The target is a bacterial CobQ/CobB/MinD/ParA nucleotide binding domain-containing protein.

Target sequence: MKTILVCNQKGGVGKSLVADEIAFSFERSGIPTSFYDLDAQGGTLHKTREVDGAEVAVVDTPGALQEALADWLKEADVVVIPTRTTSRDIEPLMRMRKAVFKHSRAKIVYVMNGWNRFKASRDFMEWFGGLAGDQTVVMLPQSEAFVQAGAGEQSVVEYDRRGKAAKATLSMVNTVREIAGFPAE

Starting minibinder: MEKRYVKEAAGFKLEIKAQLSDPERGRVVVVIYTGDDVIRLVFRYNPETGEMEAQSISLMFPIEGLPEEEIIEVAKELAEKFKKAIEEAQ

Co-folded model of the target and the binder:
């Protein structure tokens, strides 16, 4: 079983969205998937469900680093770190990165959530995109489609399969799938 | 060390930042902006061939009319400009 951990210490970075979309992706493929909703503030559409014979577990972690989070980091095969792309996201991202390096040997995927063509997002990409080096960096656009899909309690892929948000989400989840050792959907 | 370019490929205007992110490992990171899209590519220098090799590409969207291979070729040409600096660091 592969464990995919979605984590960041900062709220509002799209952690729950990313966790849900990864789980939706495996479910669309019929891959037996467990989900762990460990965030007490609970923002995911999926709730904790352990599946017998699960090939993958998706874990939506708490916002603050706790002893249980360190144990999950130790067992993770892939760590997914969503971040917004503003100057206020720099320090939380660096703290999260340090915690992951300390506790985990997992492959890391950074998700730049809410990316747009304007200066703050470009500056962030140029700074962090270089710093990430060989680690994987993927992007999700700023889009109302994510809000509308969430209101309908569904994946953005089902909400608007041909839209830019859905295409970007498929690119992100397929990247995570490949790194975890699963075929793209 | 970074270099900036504007290129045209298949009718698309590409704004490019190429950065020598790790001279000792021979790593170049290329970021391409086109319209509302951003593309990130990672290249590594291969000392056996003397060429920059694409390690990964991240696209936010599939870009209709601009094939991935063409993006890689444009980015590789620019990454190759760092070879001398990489070889001097080794």
């Amino acid at each position: 079983m592969k464990t995919i951990l979605v984590c960041n210490q900062k709220g509002g970075v799209g952690k729950s969205l990313v966790a849900d979309e990864i789980a939706f992706s495996f479910e669309r493929s019929g891959i037996p998937t467990s989900f762990y909703d460990l965030d007490a503030q609970g923002g995911t559409l999926h709730k904790t469900r352990e599946v017998d014979g699960a090939e993958v577990a998706v874990v939506d972690t708490p916002g603050a680093l706790q002893e249980a989070l360190a144990d999950w980091l130790k067992e993770a095969d892939v760590v997914v770190i969503p971040t917004r792309t503003t100057s206020r996201d720099i320090e939380p991202l660096m703290r999260m990165r340090k915690a992951v390096f300390k506790h985990s040997r997992a492959k890391i995927v950074y998700v730049m959530n809410g990316w747009n063509r304007f200066k703050a997002s470009r500056d962030f990409m140029e700074w962090f995109g270089g710093l990430a080096g060989d680690q994987t960096v993927v992007m999700l656009p700023q889009s109302e489609a994510f809000v509308q899909a969430g209101a309908g309690e569904q994946s953005v892929v089902e909400y608007d399969r041909r839209g830019k948000a859905a295409k970007a989400t498929l690119s992100m989840v397929n990247t995570v799938r490949e790194i975890a050792g699963f075929p793209a959907e | 060390m970074e270099k900036r370019y504007v290129k045209e490929a298949a009718g698309f205007k590409l704004e490019i930042k190429a950065q020598l992110s790790d001279p000792e490992r021979g790593r170049v990171v290329v970021v391409i902006y086109t319209g509302d899209d951003v593309i990130r590519l990672v290249f590594r220098y291969n000392p056996e061939t003397g060429e920059m090799e694409a390690q990964s590409i991240s696209l936010m969207f599939p870009i209709e009319g601009l094939p991935e291979e063409e993006i890689i070729e444009v980015a590789k040409e620019l990454a190759e400009k760092f070879k001398k600096a990489i070889e001097e660091a080794q």

All structures and binding outcomes described here are computer predictions, and none has been measured.

The first variant carries K17→Q in binder strand 2, where the lysine rests against target E126. It ranks lower than the starting design, which remains the reference, the best design so far. Glutamine still touches E126, and binder Q19 gains a hydrogen bond to that residue's backbone. However, binder Y33 loses its contacts with E126 and binder E2 comes close to it, so the loss may reflect a less favorable setting for this negative charge.

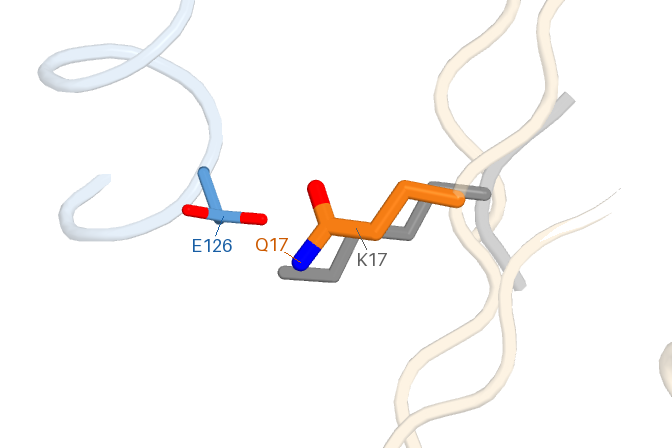
Binder K17→Q beside target E126, with the old side chain gray, the new one orange and target residues blue. Each close-up shows one of several predicted models, with close polar atoms joined by dashes; the description keeps to bonds found in a majority of the models.

In strand 3, Y33→F removes the hydroxyl from a ring that lies against target W115, R122 and E126 and hydrogen-bonds to E126 and the R122 backbone. Predicted affinity rises, and this variant becomes the reference. Phenylalanine keeps the same neighbors without the hydrogen bonds, suggesting that those bonds do not repay the cost of taking the hydroxyl out of water.

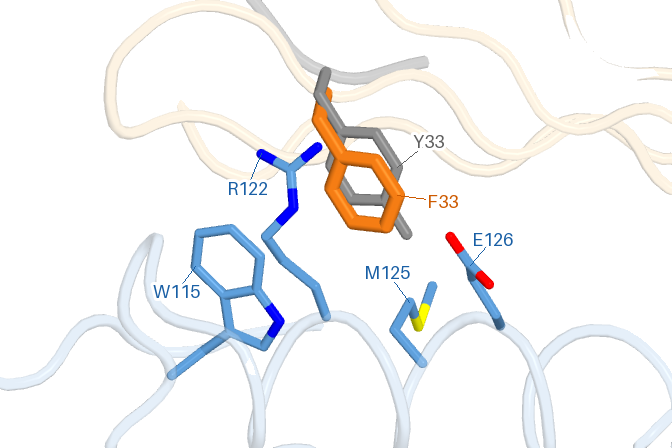
Binder Y33→F with target W115, R122, M125 and E126.

K17→V puts a short, branched side chain in place of the lysine touching target E126. The variant ranks higher and is carried forward. Valine keeps the contact, and binder Q19 bonds to the E126 backbone. Since that bond also forms with glutamine at position 17, valine's preference for β-strands is a likelier explanation.

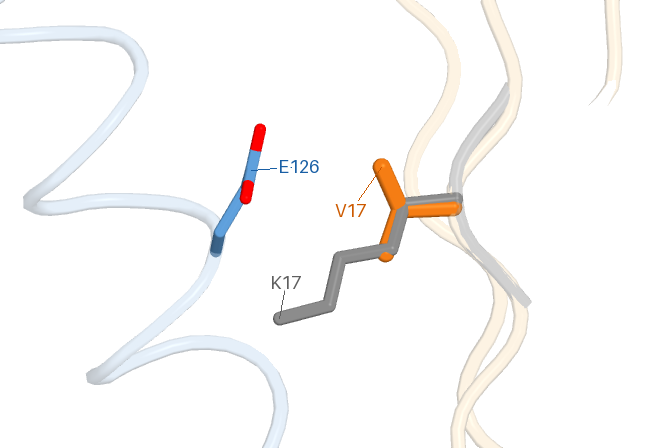
Binder K17→V beside target E126.

V17→R then replaces that valine, returning a positive charge to the spot beside target E126. Predicted affinity falls, so valine stays. Arginine forms a salt bridge with E126 but also approaches the positively charged target R122. Repulsion, together with the loss of a compact strand-forming residue, may outweigh the new pairing.

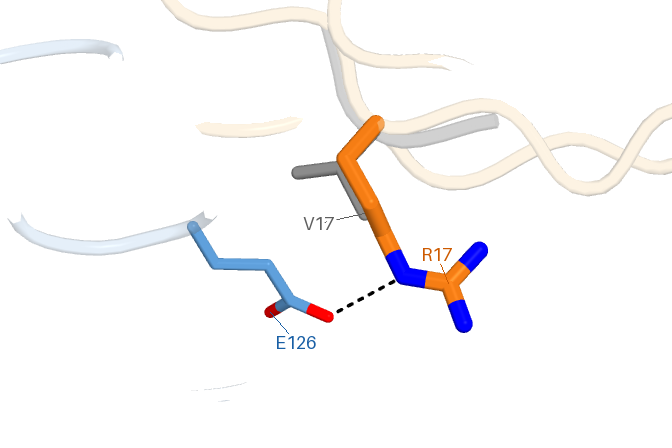
Binder V17→R beside target E126.

In strand 5, M60→I changes a methionine that reaches target W115, M139 and P141. This variant ranks lower and is set aside. Isoleucine meets the same residues, so the contacts do not explain the drop, though a flexible, unbranched chain may fit them more closely.

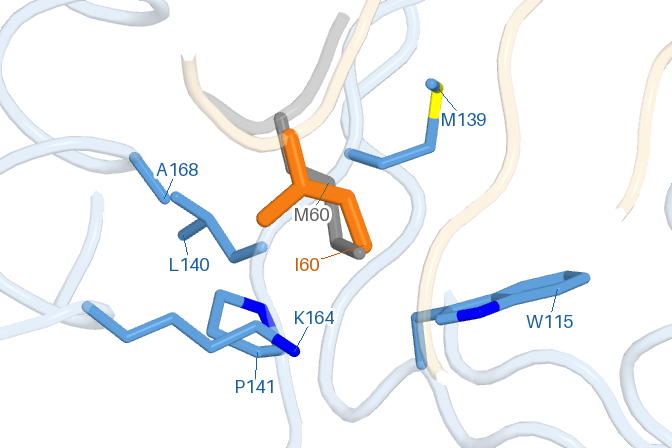
Binder M60→I with target residues including W115, M139 and P141.

R40→M alters strand 4, where the arginine lies along target M125, G129 and V137 and hydrogen-bonds to the backbone of G129, G133 and Q135. Predicted affinity falls sharply, and the reference keeps R40. Of these partners, methionine retains only V137. Its side chain cannot donate hydrogen bonds to backbone carbonyls, which probably accounts for much of the loss.

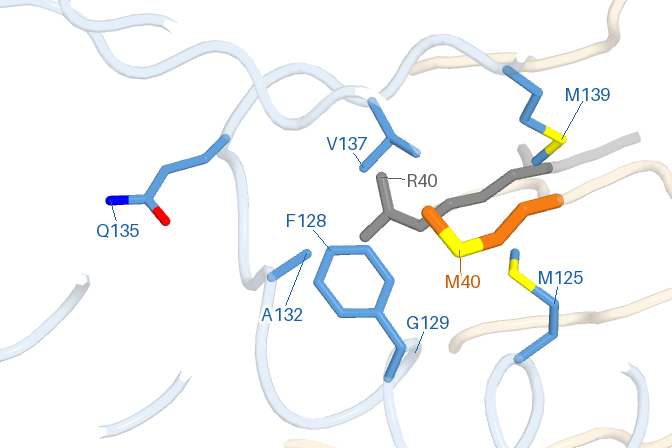
Binder R40→M with target residues including M125, G129, Q135 and V137.

The swap L59→I affects a strand 5 residue that makes a backbone hydrogen bond to target S171. The ranking is essentially unchanged, and leucine is retained. Isoleucine only grazes target M139 and S171, while binder M60 and F61 gain contacts with target L140 and P141, respectively. These small shifts may cancel out.

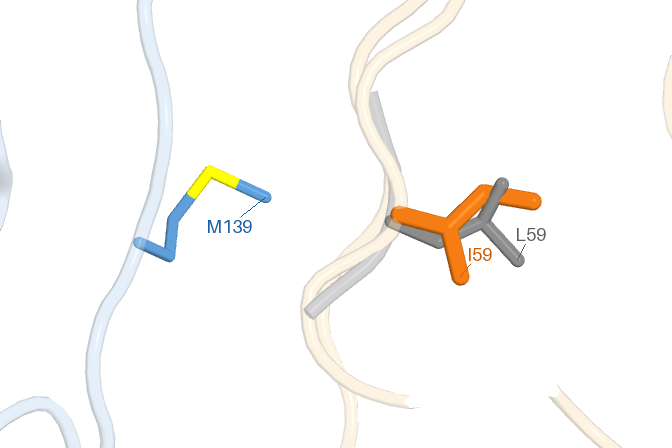
Binder L59→I near target M139.

The next variant combines R27→P in strand 3 with V38→I in strand 4. The arginine touches target G133 and forms a salt bridge with D134, while the valine sits against target W115, M125 and M139. The pair ranks lower, and neither swap is kept. Isoleucine preserves the valine's partners, whereas proline reaches only G133. The missing salt bridge or proline's poor fit in a strand could be responsible, but the extra bulk at position 38 cannot be excluded.

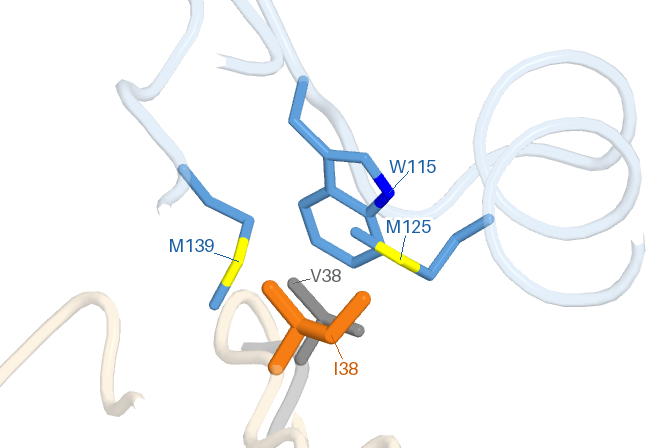
Binder V38→I with target W115, M125 and M139.

F33→S substitutes a small polar group for the ring that, in the current reference, contacts target W115, R122, M125 and E126. The variant ranks far lower and is dropped. Serine makes only a glancing contact with R122, and binder V38 and M60 lose touch with target M125 and W115, respectively. The ring appears to hold a larger hydrophobic cluster together.

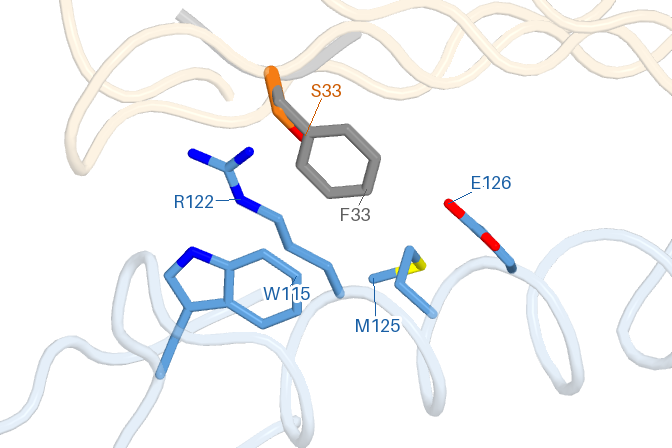
Binder F33→S with target W115, R122, M125 and E126.

G35→E and V42→R together add charges at lightly engaged positions: the loop glycine skims target R117 and R122, and the strand 4 valine skims target G133 and D134. Predicted affinity falls steeply, leaving the reference as it is. Both new residues form salt bridges, binder E35 with target R117 and binder R42 with target D134, although binder R27 loses target G133. These contacts do little to explain so large a drop. Reduced loop flexibility and crowding of arginines around D134 are both possible causes.

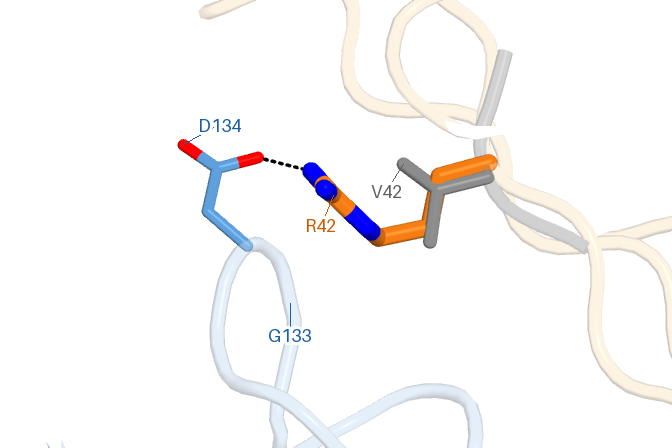
Binder V42→R with target G133 and D134.

Another variant pairs E2→K in strand 1 with F61→Y in strand 5. The glutamate has no lasting contact with the target, and the phenylalanine leans on target K164 and K167. This combination ranks higher, and both swaps enter the reference. Binder K2 forms a salt bridge with target E126, while Y61 keeps only the K164 contact. Better charge matching is a plausible reason, as is a more polar ring beside a lysine, but neither swap is tested alone.

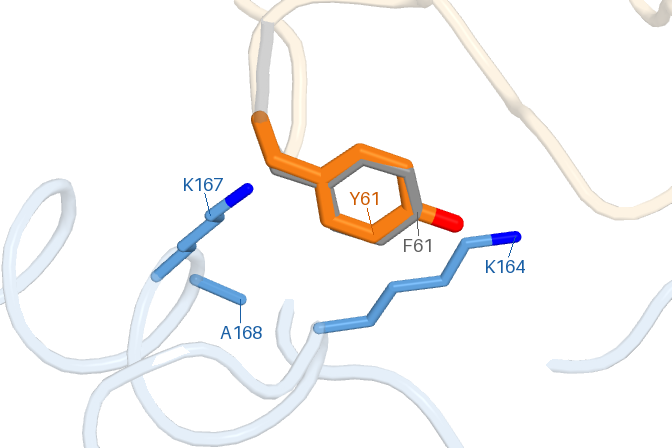
Binder F61→Y with target K164, K167 and A168.

F33→D places an acid where the ring now meets target W115, R122 and M125. There is a large fall in predicted affinity, so F33 remains. Aspartate makes a salt bridge with R122 but gives up W115 and M125. As with serine, the likely cost is lost nonpolar packing, which the charge pair does not seem to replace.

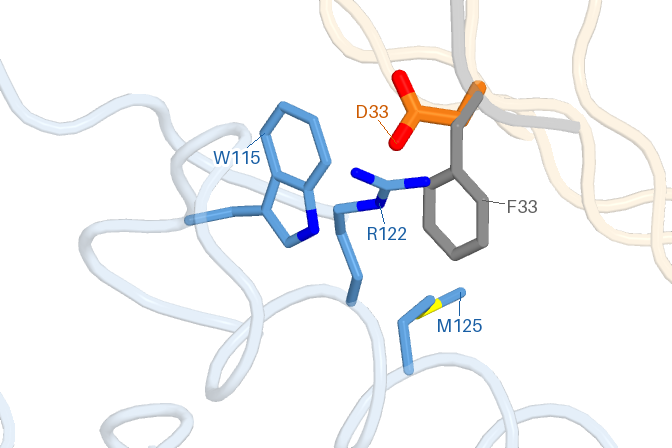
Binder F33→D with target W115, R122 and M125.

In strand 4, R44→P replaces an arginine that forms a salt bridge with target D134. The variant ranks much lower and is discarded. Proline makes no stable contact, and binder R27, V29 and M60 lose target G133, G130 and M139, respectively. Proline lacks the backbone NH used in strand pairing, so these scattered changes may reflect a distorted sheet.

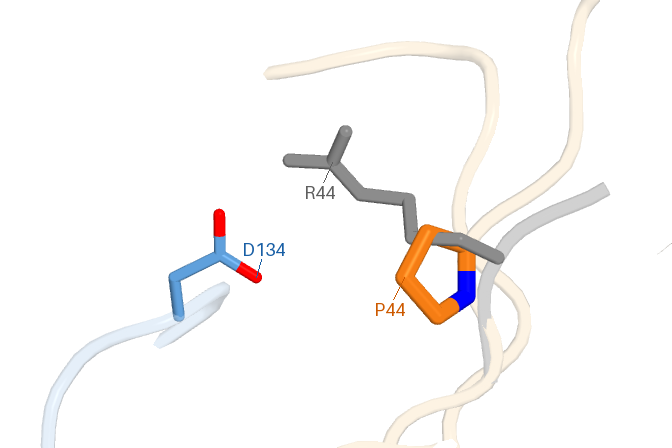
Binder R44→P near target D134.

G35→A adds a methyl group to the loop glycine, which only brushes target R117. Predicted affinity holds about level, and the reference keeps glycine. Alanine is just as loosely engaged. Binder D36 loses its salt bridge with R117, perhaps offset by binder V38 and M60 regaining contact with target M125 and W115.

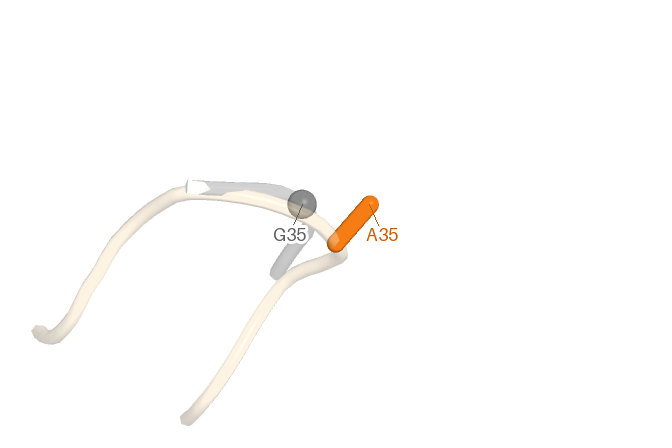
Binder G35→A, with no target residue near enough to be drawn.

D36→T and R44→M exchange charged residues for neutral ones. The loop aspartate pairs with target R117, and the strand 4 arginine with target D134. The variant ranks about the same and is not adopted. Both salt bridges disappear, while binder V29, V38 and M60 gain contacts with target G133, M125 and W115, respectively. The bridges seem dispensable, or at least replaceable by packing, which suggests that the penalty for R44→P comes mainly from proline itself.

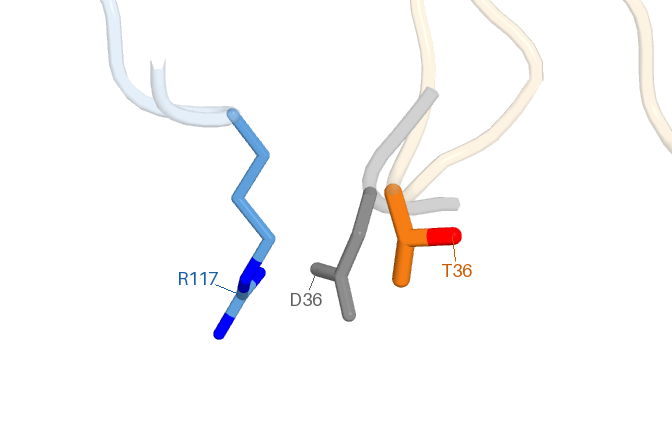
Binder D36→T near target R117.

R40→F and M60→F introduce aromatic rings in strands 4 and 5. The arginine touches target M125, G129 and V137 and bonds to the backbone of G129, G133 and Q135; the methionine rests on target M139 and P141. Predicted affinity falls, and both original residues stay. Binder F40 adds target F128 to its neighbors but loses the hydrogen bonds, while F60 adds target W115 and L140. The broader packing may explain why the drop is milder than for R40→M, though the two swaps cannot be separated.

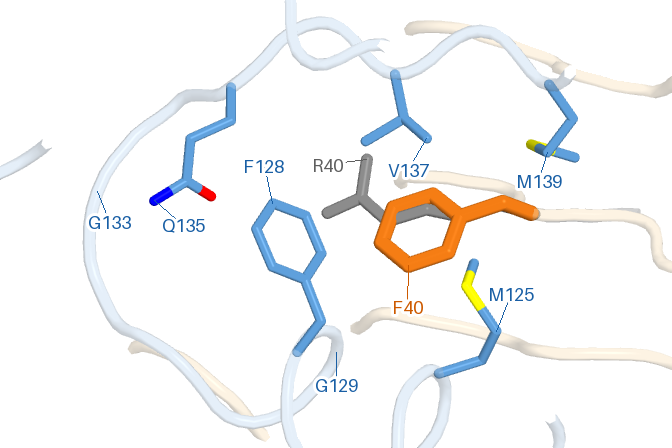
Binder R40→F with target residues including M125, F128, G129 and V137.

The best design overall carries E2→K, K17→V, Y33→F and F61→Y. It ranks far higher than the start, and its interface is predicted with confidence.

Final sequence: MKKRYVKEAAGFKLEIVAQLSDPERGRVVVVIFTGDDVIRLVFRYNPETGEMEAQSISLMYPIEGLPEEEIIEVAKELAEKFKKAIEEAQ

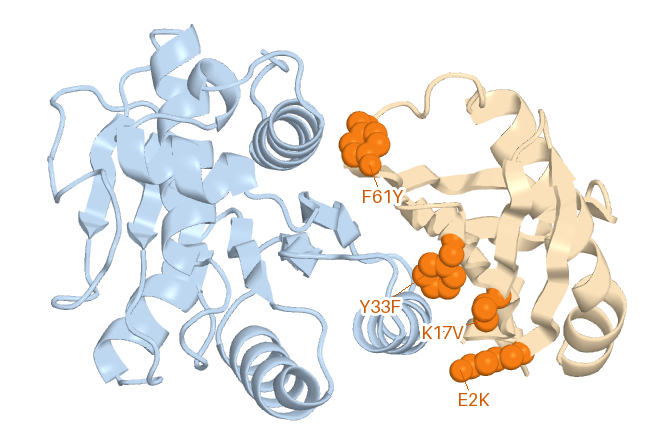
The final complex, with the target pale blue, the binder pale orange and the side chains that differ from the start as orange spheres.

Against this target, the predictions favor a binder sheet anchored at positions 33 and 40. Position 33 does best with a nonpolar aromatic ring against target W115, R122 and M125, and position 40 with an arginine that hydrogen-bonds to the target backbone at G129, G133 and Q135. Around these anchors, methionine is preferred to isoleucine at binder position 60, beside target M139 and P141, and valine is the best residue tried at binder position 17, beside target E126. Binder K2 and Y61 are favored as a pair.

The predictions argue against small polar residues at binder position 33, loss of the hydrogen-bond donors at position 40, and proline in the contacting strands. Salt bridges alone are a poor guide to predicted affinity: those made by binder D36 and R44 can be removed together with little change, while variants that add them at position 17, at 33, or at 35 and 42 together all rank lower.